Our target was NuoC, a subunit of the membrane-bound hydrogenase MBH from Thermoprotei, or possibly one domain of that subunit. The site on it brought together strands, helices and loops.

The target sequence: MTTTVAQAGGFVKPNRRVFTVEPSRVRNVFLDLVRERGQEGFYVSTIVGVDLKEEGLIRVDYFVVLLPEEETVVFRTSVPRDNPVVDSIVDIVPGALSGELETHDLLGVLFRGNPHLRRGFFVPSDVAEKGVYPLRRG

We began with this 74-residue minibinder: DIEAAFEALMARVRERAASDPEAALLLRLLRDRLRLYRRVRERFRENGGDVARLDARLGPFGTLAFHTLEYIDQ

A model of the two together, with the target as the first chain:
């Protein structure tokens, strides 16, 4: 069984395309993917949030596997650390639910329009009760 | 195997958990995430799903896994 992070070879980095997307355009990207490839033509394998404290941003990377070629591309967006809001994509891509919940629990990113957002899916109850976003650097 | 990947991450973090609160927190988060994954996997299998296809789509790479690897590599 192979994790994506366990594949650290030089070959992986040059072959992974990264597209920077404004937060307001993230939904449009996924609507376009559905239009171009259909609901079965891709999936979101994971969502990775990163606290870029020095830049005042939280980066949100959507890792998307295109089918049938099985190429992973990254759609990268950034939101202000003090107002970290991006529109949810779960109505377009149901498989994104766990990634949005995890990133919300761990970093405090609000996925606007996700009806399932609440603390405690991916953090212990004592962490959730304290209102702590454990992967933030401060 | 997603379980094996999480168990490997937990093993690497556990060495430091007694002396480093960040490692202890990561270990708690990893344990809870693995518990959740097991619940999802069992539900998927009960519905007749192919667990290998689930593992391929979910992957262990996410916010928690990424930050755990960053911690280990420091």
């Amino acid at each position: 069984m192979t994790t994506t992070v366990a594949q650290a070879g030089g070959f992986v980095k040059p072959n992974r395309r990264v597209f920077t997307v404004e937060p307001s355009r993230v939904r449009n990207v996924f609507l376009d993917l559905v239009r171009e490839r259909g609901q079965e033509g891709f999936y979101v394998s994971t969502i990775v949030g990163v606290d870029l404290k020095e830049e005042g941003l939280i980066r949100v990377d959507y890792f998307v596997v295109l089918l049938p070629e099985e190429e992973t591309v990254v759609f990268r967006t950034s939101v202000p650390r003090d107002n970290p809001v991006v529109d949810s994509i779960v109505d377009i891509v149901p498989g994104a639910l766990s990634g949005e919940l995890e990133t919300h629990d761990l970093l405090g990113v609000l996925f606007r329009g996700n009806p399932h957002l609440r603390r405690g899916f991916f953090v212990p109850s004592d962490v959730a009760e304290k209102g702590v976003y454990p992967l933030r650097r401060g | 195997d997603i379980e094996a990947a999480f168990e490997a991450l937990m093993a690497r973090v556990r060495e430091r958990a007694a002396s480093d609160p960040e490692a202890a927190l990561l270990l708690r988060l990893l344990r809870d995430r693995l518990r959740l994954y097991r619940r999802v996997r069992e539900r998927f299998r009960e519905n007749g799903g192919d667990v290998a296809r689930l593992d391929a789509r979910l992957g262990p790479f996410g916010t928690l896994a990424f930050h755990t690897l960053e911690y280990i590599d420091q």

None of these binders was made or tested, so every structure and binding effect here was computed. Each trial mutated the working design, meaning the best binder up to that point.

## Trial 1: Phe61Leu and Leu64Val

The binder's loop residue Phe61 lay against target Thr46, Val48 and Phe63, its backbone hydrogen-bonding to Thr46. In helix 4, Leu64's backbone bonded to target Glu102. The variant showed reduced predicted binding and no reliable pose. Losing the ring or putting branched valine in a helix could have been responsible.

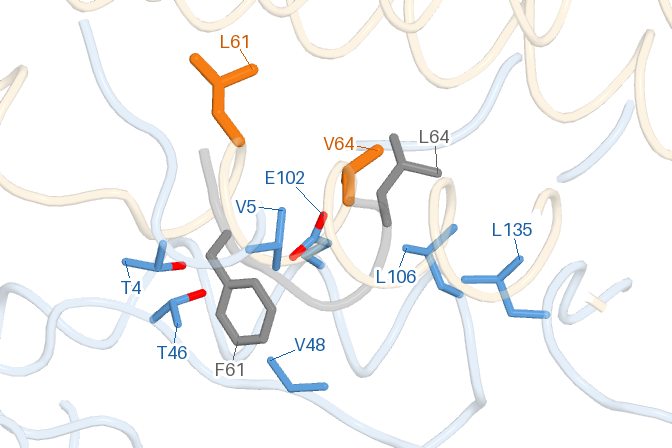
Phe61Leu and Leu64Val on the earlier pose near target Thr46, Val48 and Glu102, with old side chains gray, new ones orange and target residues blue. The close-ups each come from a single predicted structure, whose polar contacts are dashed; the text counts only contacts that most of the models share.

## Trial 2: Phe61Gln

Here Phe61 changed alone, at the same largely nonpolar patch. Were the binder to take on glutamine, the expected result would be a loss of binding. No convincing complex emerged, suggesting that a flexible amide could not replace the ring.

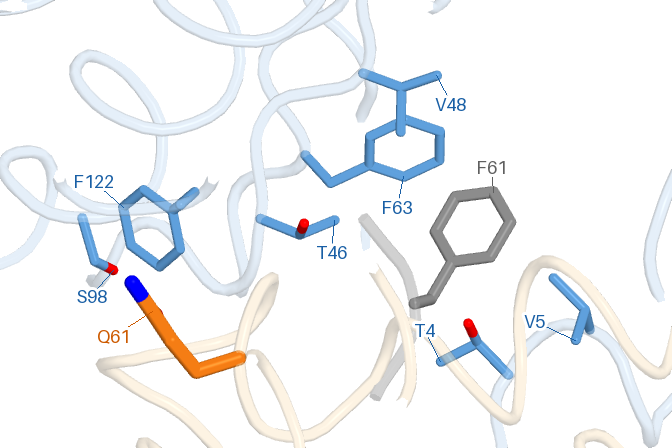
Phe61Gln on the earlier pose, near target Thr46, Val48 and Phe63.

## Trial 3: Asp55Leu

Asp55, in helix 3, had no lasting contact with the target. Relative to the working design, leucine made a poorer binder in the model. Its placement became uncertain, which the contacts did not explain.

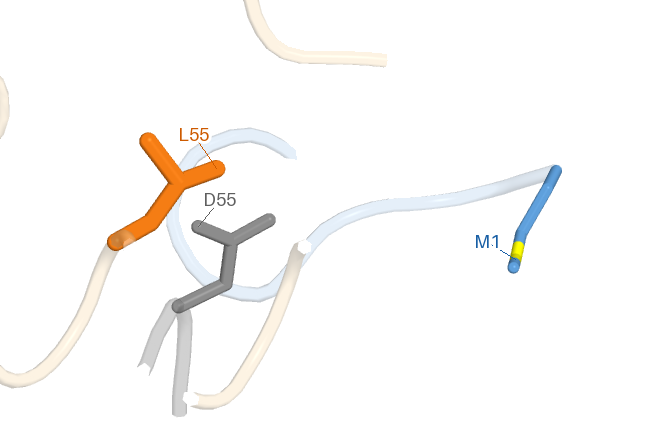
Asp55Leu, with target Met1.

## Trial 4: Leu36Asn and His67Asn

Leu36, in helix 2, rested on target Phe122. His67, in helix 4, bonded to the target's Gly49 backbone and touched Val50 and Leu135. After both mutations, predicted affinity was higher, and we kept them.

Asn36 only grazed Phe122, while Asn67 preserved the Gly49 bond and Leu135 contact. Binder Thr63 gained packing against target Thr103 and Leu107, and binder Leu64 against Leu106. The compact amides may have let helix 4 settle closer, though neither could take sole credit.

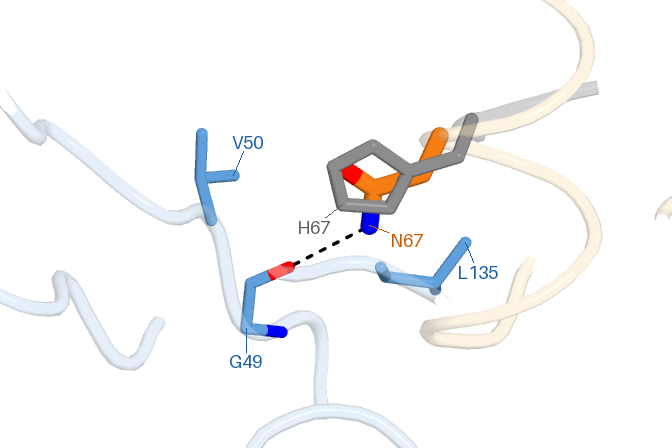
His67Asn beside target Gly49, Val50 and Leu135.

## Trial 5: Arg33Ile

Arg33, in helix 2, leaned on target Phe122. With isoleucine, modelled binding deteriorated versus the working design. The pose was unreliable, but a nonpolar side chain that branches next to the backbone may have fitted poorly here.

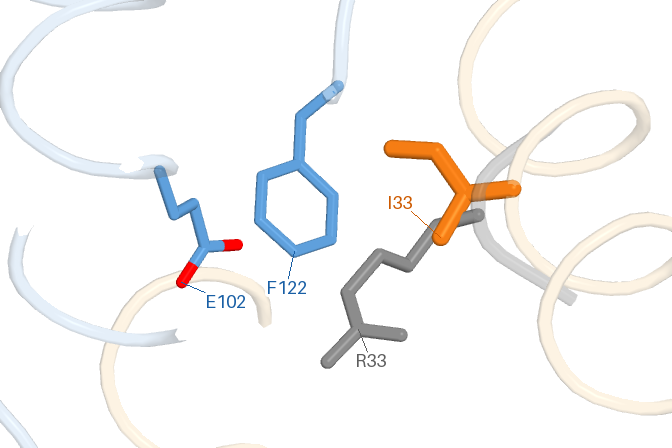
Arg33Ile on the earlier pose, near target Glu102 and Phe122.

## Trial 6: Phe66Tyr

Phe66, in helix 4, covered target Val48 and Val50. The tyrosine variant showed essentially unchanged predicted binding, so we stayed with phenylalanine. The ring still covered both valines, and its hydroxyl apparently added little.

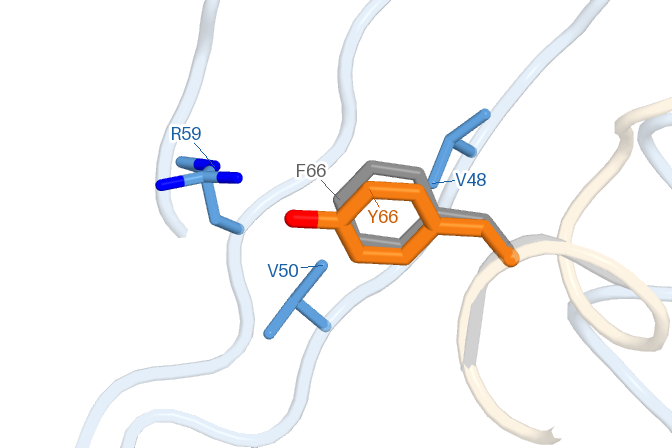
Phe66Tyr with target Val48, Val50 and Arg59.

## Trial 7: Phe61Glu and Asn67Tyr

Phe61 now only brushed target Thr46 and Val48, while Asn67 held the Gly49 backbone and touched Leu135. Were the binder to adopt this pair, the computed result would be a large loss of binding. No dependable pose remained. A charge near the nonpolar patch and a bulky ring replacing the amide were both plausible causes.

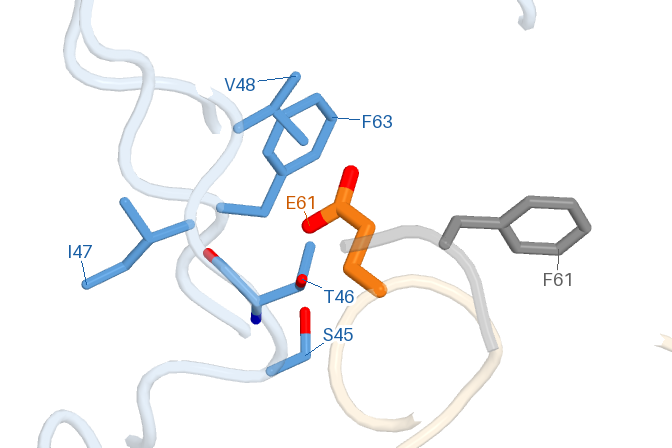
Phe61Glu on the earlier pose, near target Thr46, Ile47 and Val48.

## Trial 8: Leu58Asp

Leu58, in helix 3, skimmed target Ser45. Relative to the working design, aspartate made a roughly equivalent binder in the prediction, and was not adopted. Asp58 hydrogen-bonded to target Ser98, and binder Leu25 and Leu29 gained packing on Pro134 and Leu106, respectively. The cost of taking a carboxylate out of water may have offset these gains.

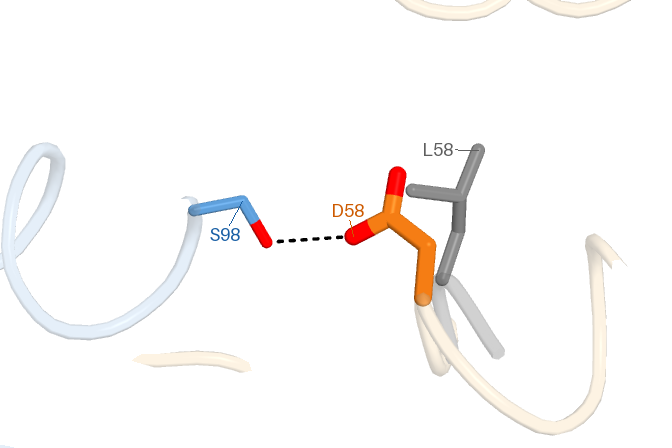
Leu58Asp beside target Ser98.

## Trial 9: Arg33Thr and Asn67His

Arg33 lay on target Phe122, and Asn67 met Gly49 and Leu135. After these mutations, expected affinity was lower, with no trustworthy pose. Threonine branches as isoleucine does, and histidine undid part of trial 4, so either might have hurt.

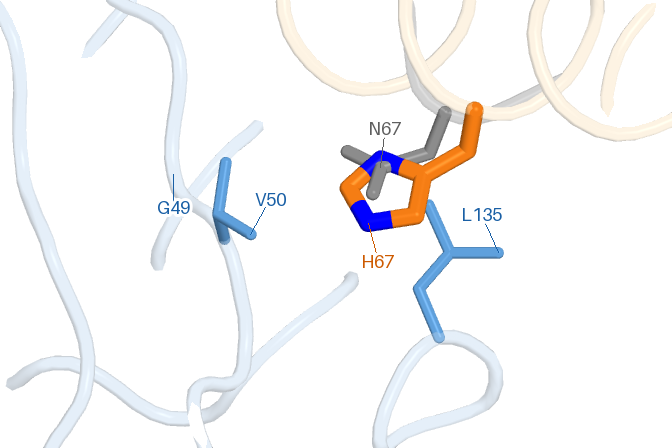
Asn67His with target Gly49, Val50 and Leu135.

## Trial 10: Leu25Lys and Phe61Thr

Leu25, in helix 2, lightly touched target Pro134, as Phe61 did Thr46 and Val48. Predicted binding deteriorated sharply versus the working design, and the binder could not be placed reliably. Both mutations made nonpolar positions polar. Every variant lacking Phe61 had fared badly, hinting that it mattered beyond those light contacts.

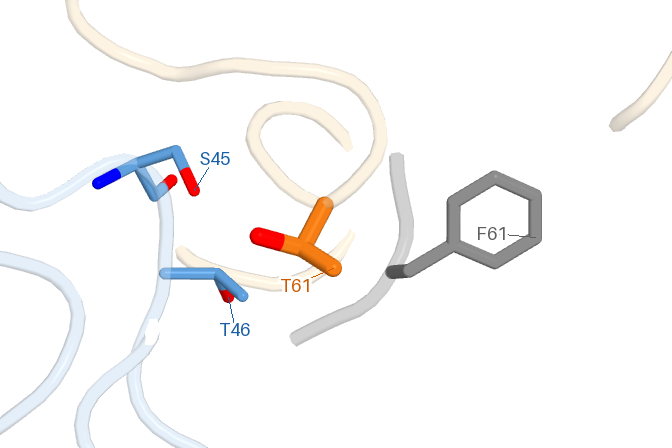
Phe61Thr on the earlier pose, near target Ser45 and Thr46.

## Trial 11: Phe44Tyr and Asn67His

Phe44, in helix 2, made no persistent target contact, whereas Asn67 bonded to the Gly49 backbone. This variant showed reduced binding in the model.

Tyr44 still made no steady contact, and His67 touched Val50 and Leu135 without the Gly49 bond. The pose shifted: helix 2 gained contacts, but binder Thr63 lost packing on Gly49, Thr103 and Leu107. Histidine may have unseated helix 4, though it was not tested alone.

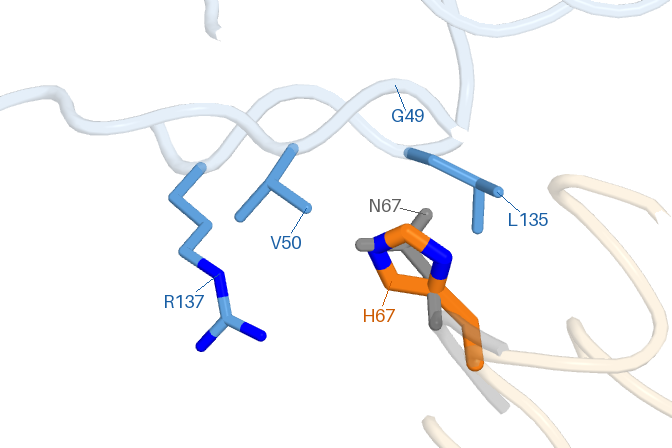
Asn67His among target Gly49, Val50, Leu135 and Arg137.

## Trial 12: Asp32His and Phe66Tyr

Asp32, in helix 2, hardly reached target Pro124, and Phe66 sat on Val48 and Val50. Were the binder to take on both mutations, the predicted result would be improved binding. This became the working design.

His32 spread across target Phe122, Val123 and Pro124 and bonded to the Val123 backbone, while Tyr66 kept both valines. Binder Leu29 gained packing on Leu106, and Thr63 lost its packing on Thr103. Since tyrosine alone had been neutral, the gain probably came from histidine, whose ring can both pack and hydrogen-bond.

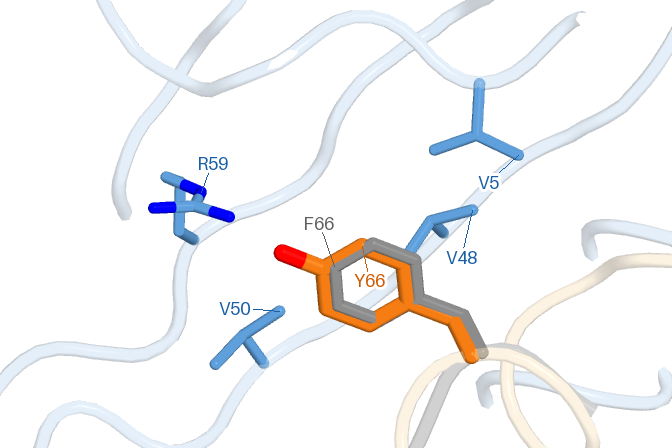
Phe66Tyr near target Val48, Val50 and Arg59.

## Trial 13: Leu25Phe and Arg33Tyr

Leu25 grazed target Pro134, while Arg33 touched Phe122 and now formed a salt bridge with Glu102. Relative to the working design, the pair made a poorer predicted binder. Phe25 reached Val127 and Pro134, and Tyr33 stayed on Phe122, but the salt bridge vanished and binder Leu29 left Leu106. The added rings may have crowded helix 2.

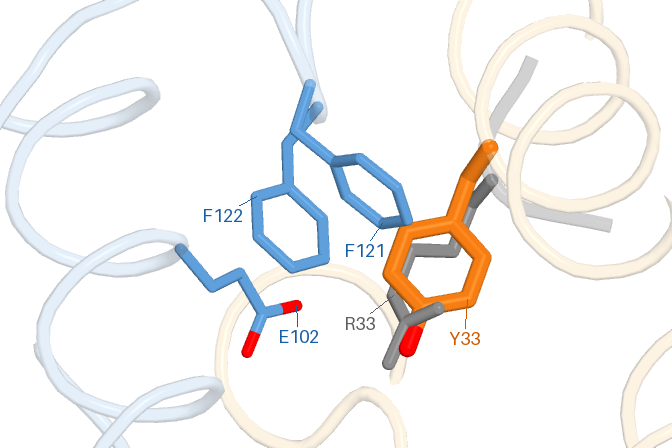
Arg33Tyr with target Glu102, Phe121 and Phe122.

## Trial 14: Arg33Ser

This time Arg33 changed alone, from the same contacts with target Glu102 and Phe122. After the mutation, computed affinity was higher, and we carried serine forward.

Ser33 gave up the salt bridge but touched Phe122 and bonded to its backbone. Binder His32 added a bond to the Gly120 backbone, and Asn36 and Val40 packed against Phe121. A small, unbranched side chain probably let helix 2 approach this loop more closely than isoleucine, threonine or tyrosine would allow.

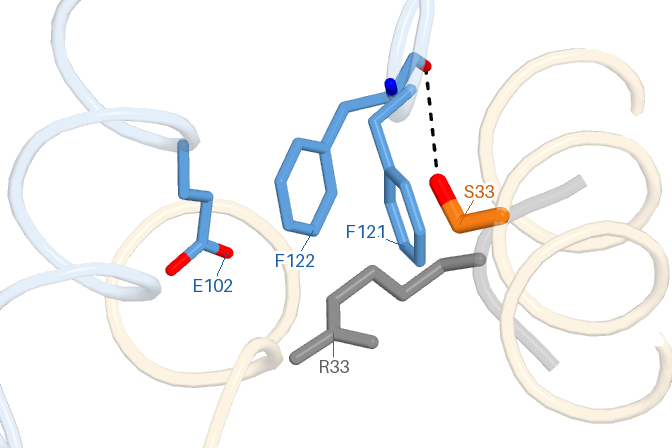
Arg33Ser with target Glu102, Phe121 and Phe122.

## Trial 15: Ala5Arg and Leu69Gln

Ala5, in helix 1, just brushed target Val5, and Leu69, in helix 4, rested on target Phe11. Modelled binding improved over the working design, so both mutations stayed. Neither new residue held a steady target contact, leaving the gain unexplained by the interface. Polar side chains may simply have suited these positions.

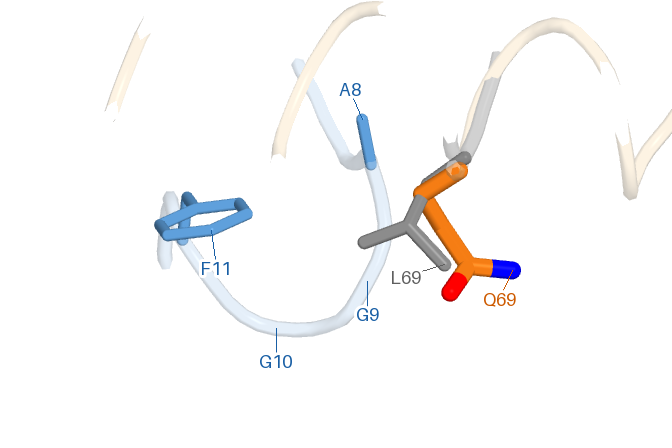
Leu69Gln near target Gly9, Gly10 and Phe11.

## Trial 16: Asn36His and Asn67Val

Asn36 now bonded to the target backbone at Gly120 and Phe121, and Asn67 did so at Gly49. The variant showed greatly reduced predicted binding. His36 still touched Phe121 and Val67 still touched Leu135, but those hydrogen bonds were gone. Their combined loss likely explained the drop.

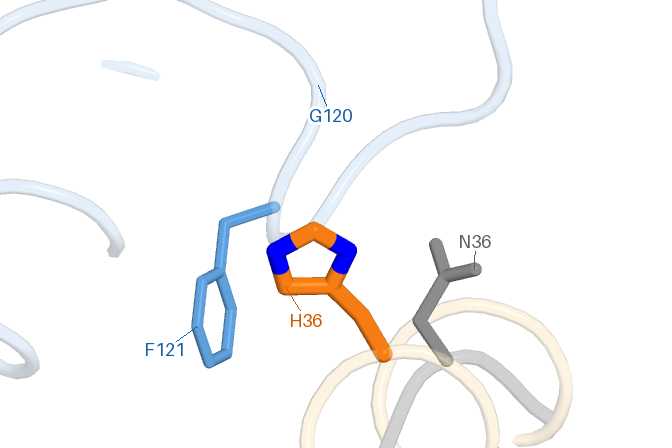
Asn36His beside target Gly120 and Phe121.

## Trial 17: His32Phe and Glu70Tyr

His32 bonded to the target's Gly120 and Val123 backbone and packed from Phe122 to Pro124. Glu70, in helix 4, had no stable contact. Were the binder to accept this pair, the expected result would be weaker binding. Phe32 packed from Phe121 to Pro124, and Tyr70 reached target Arg137, yet extra packing apparently could not replace histidine's hydrogen bonds.

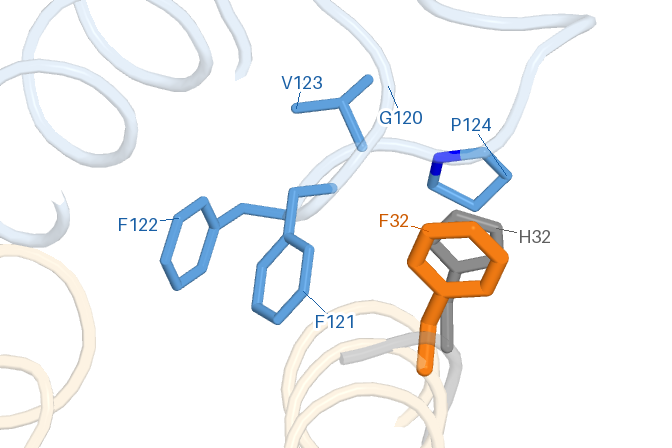
His32Phe along the target loop from Gly120 to Pro124.

## Trial 18: Glu46Arg and Leu58Arg

Binder Glu46, in helix 2, had no regular target contact, and Leu58's backbone bonded to target Ser98. Relative to the working design, the pair made a comparable binder in the model, and we set it aside. Arg46 found no partner, and Arg58 only skimmed Ser45 and Ser98. Both positions seemed tolerant.

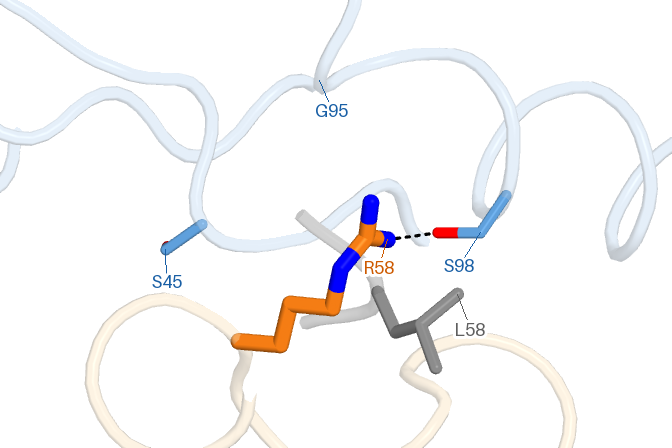
Leu58Arg near target Ser45, Gly95 and Ser98, with the old binder laid onto the new pose.

## Trial 19: Arg57Lys and Leu64Arg

Arg57, in helix 3, and Leu64 bonded through their backbones to target Ser98 and Glu102, respectively. After these mutations, predicted affinity was far lower, with no credible pose. Backbone bonds alone did not explain this, but arginine's charge may have been unwelcome near target Leu106.

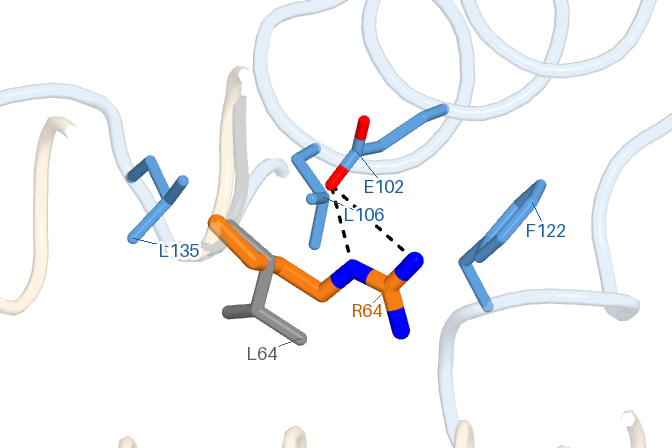
Leu64Arg among target Glu102, Leu106, Phe122 and Leu135.

## What this target wants

The best design came from trial 15, with a confidently modelled interface and far better predicted binding than the start. It carried Ala5Arg, Asp32His, Arg33Ser, Leu36Asn, Phe66Tyr, His67Asn and Leu69Gln.

Its sequence: DIEARFEALMARVRERAASDPEAALLLRLLRHSLRNYRRVRERFRENGGDVARLDARLGPFGTLAYNTQEYIDQ

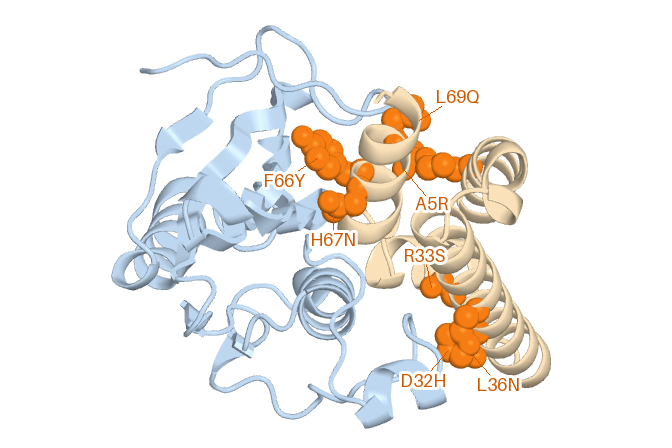
The final complex, with the target pale blue, the binder pale orange and the side chains changed from the start as orange spheres.

The predictions favored compact polar side chains that reached the target's backbone. In helix 2, His32, Ser33 and Asn36 bonded to the target loop from Gly120 to Val123. Around them, Leu25, Leu29 and Val40 supplied nonpolar packing, and Arg28 paired with target Asp126.

In helix 4, Thr63, which was never varied, bonded to target Ile47, Gly49, Glu102 and Thr103, and Asn67 added its own bond to Gly49. Either phenylalanine or tyrosine at position 66 could cover target Val48 and Val50. The predictions also favored keeping Phe61, which ended up against target Phe121 and Phe122, along with Asp55, Arg57 and Leu64, while position 58 tolerated either charge.

The things to avoid, by these predictions, were branched or bulky replacements for Ser33, losing the ring at 61, and trading the hydrogen bonds at 32, 36 and 67 for packing alone, although much of that evidence came from paired mutations.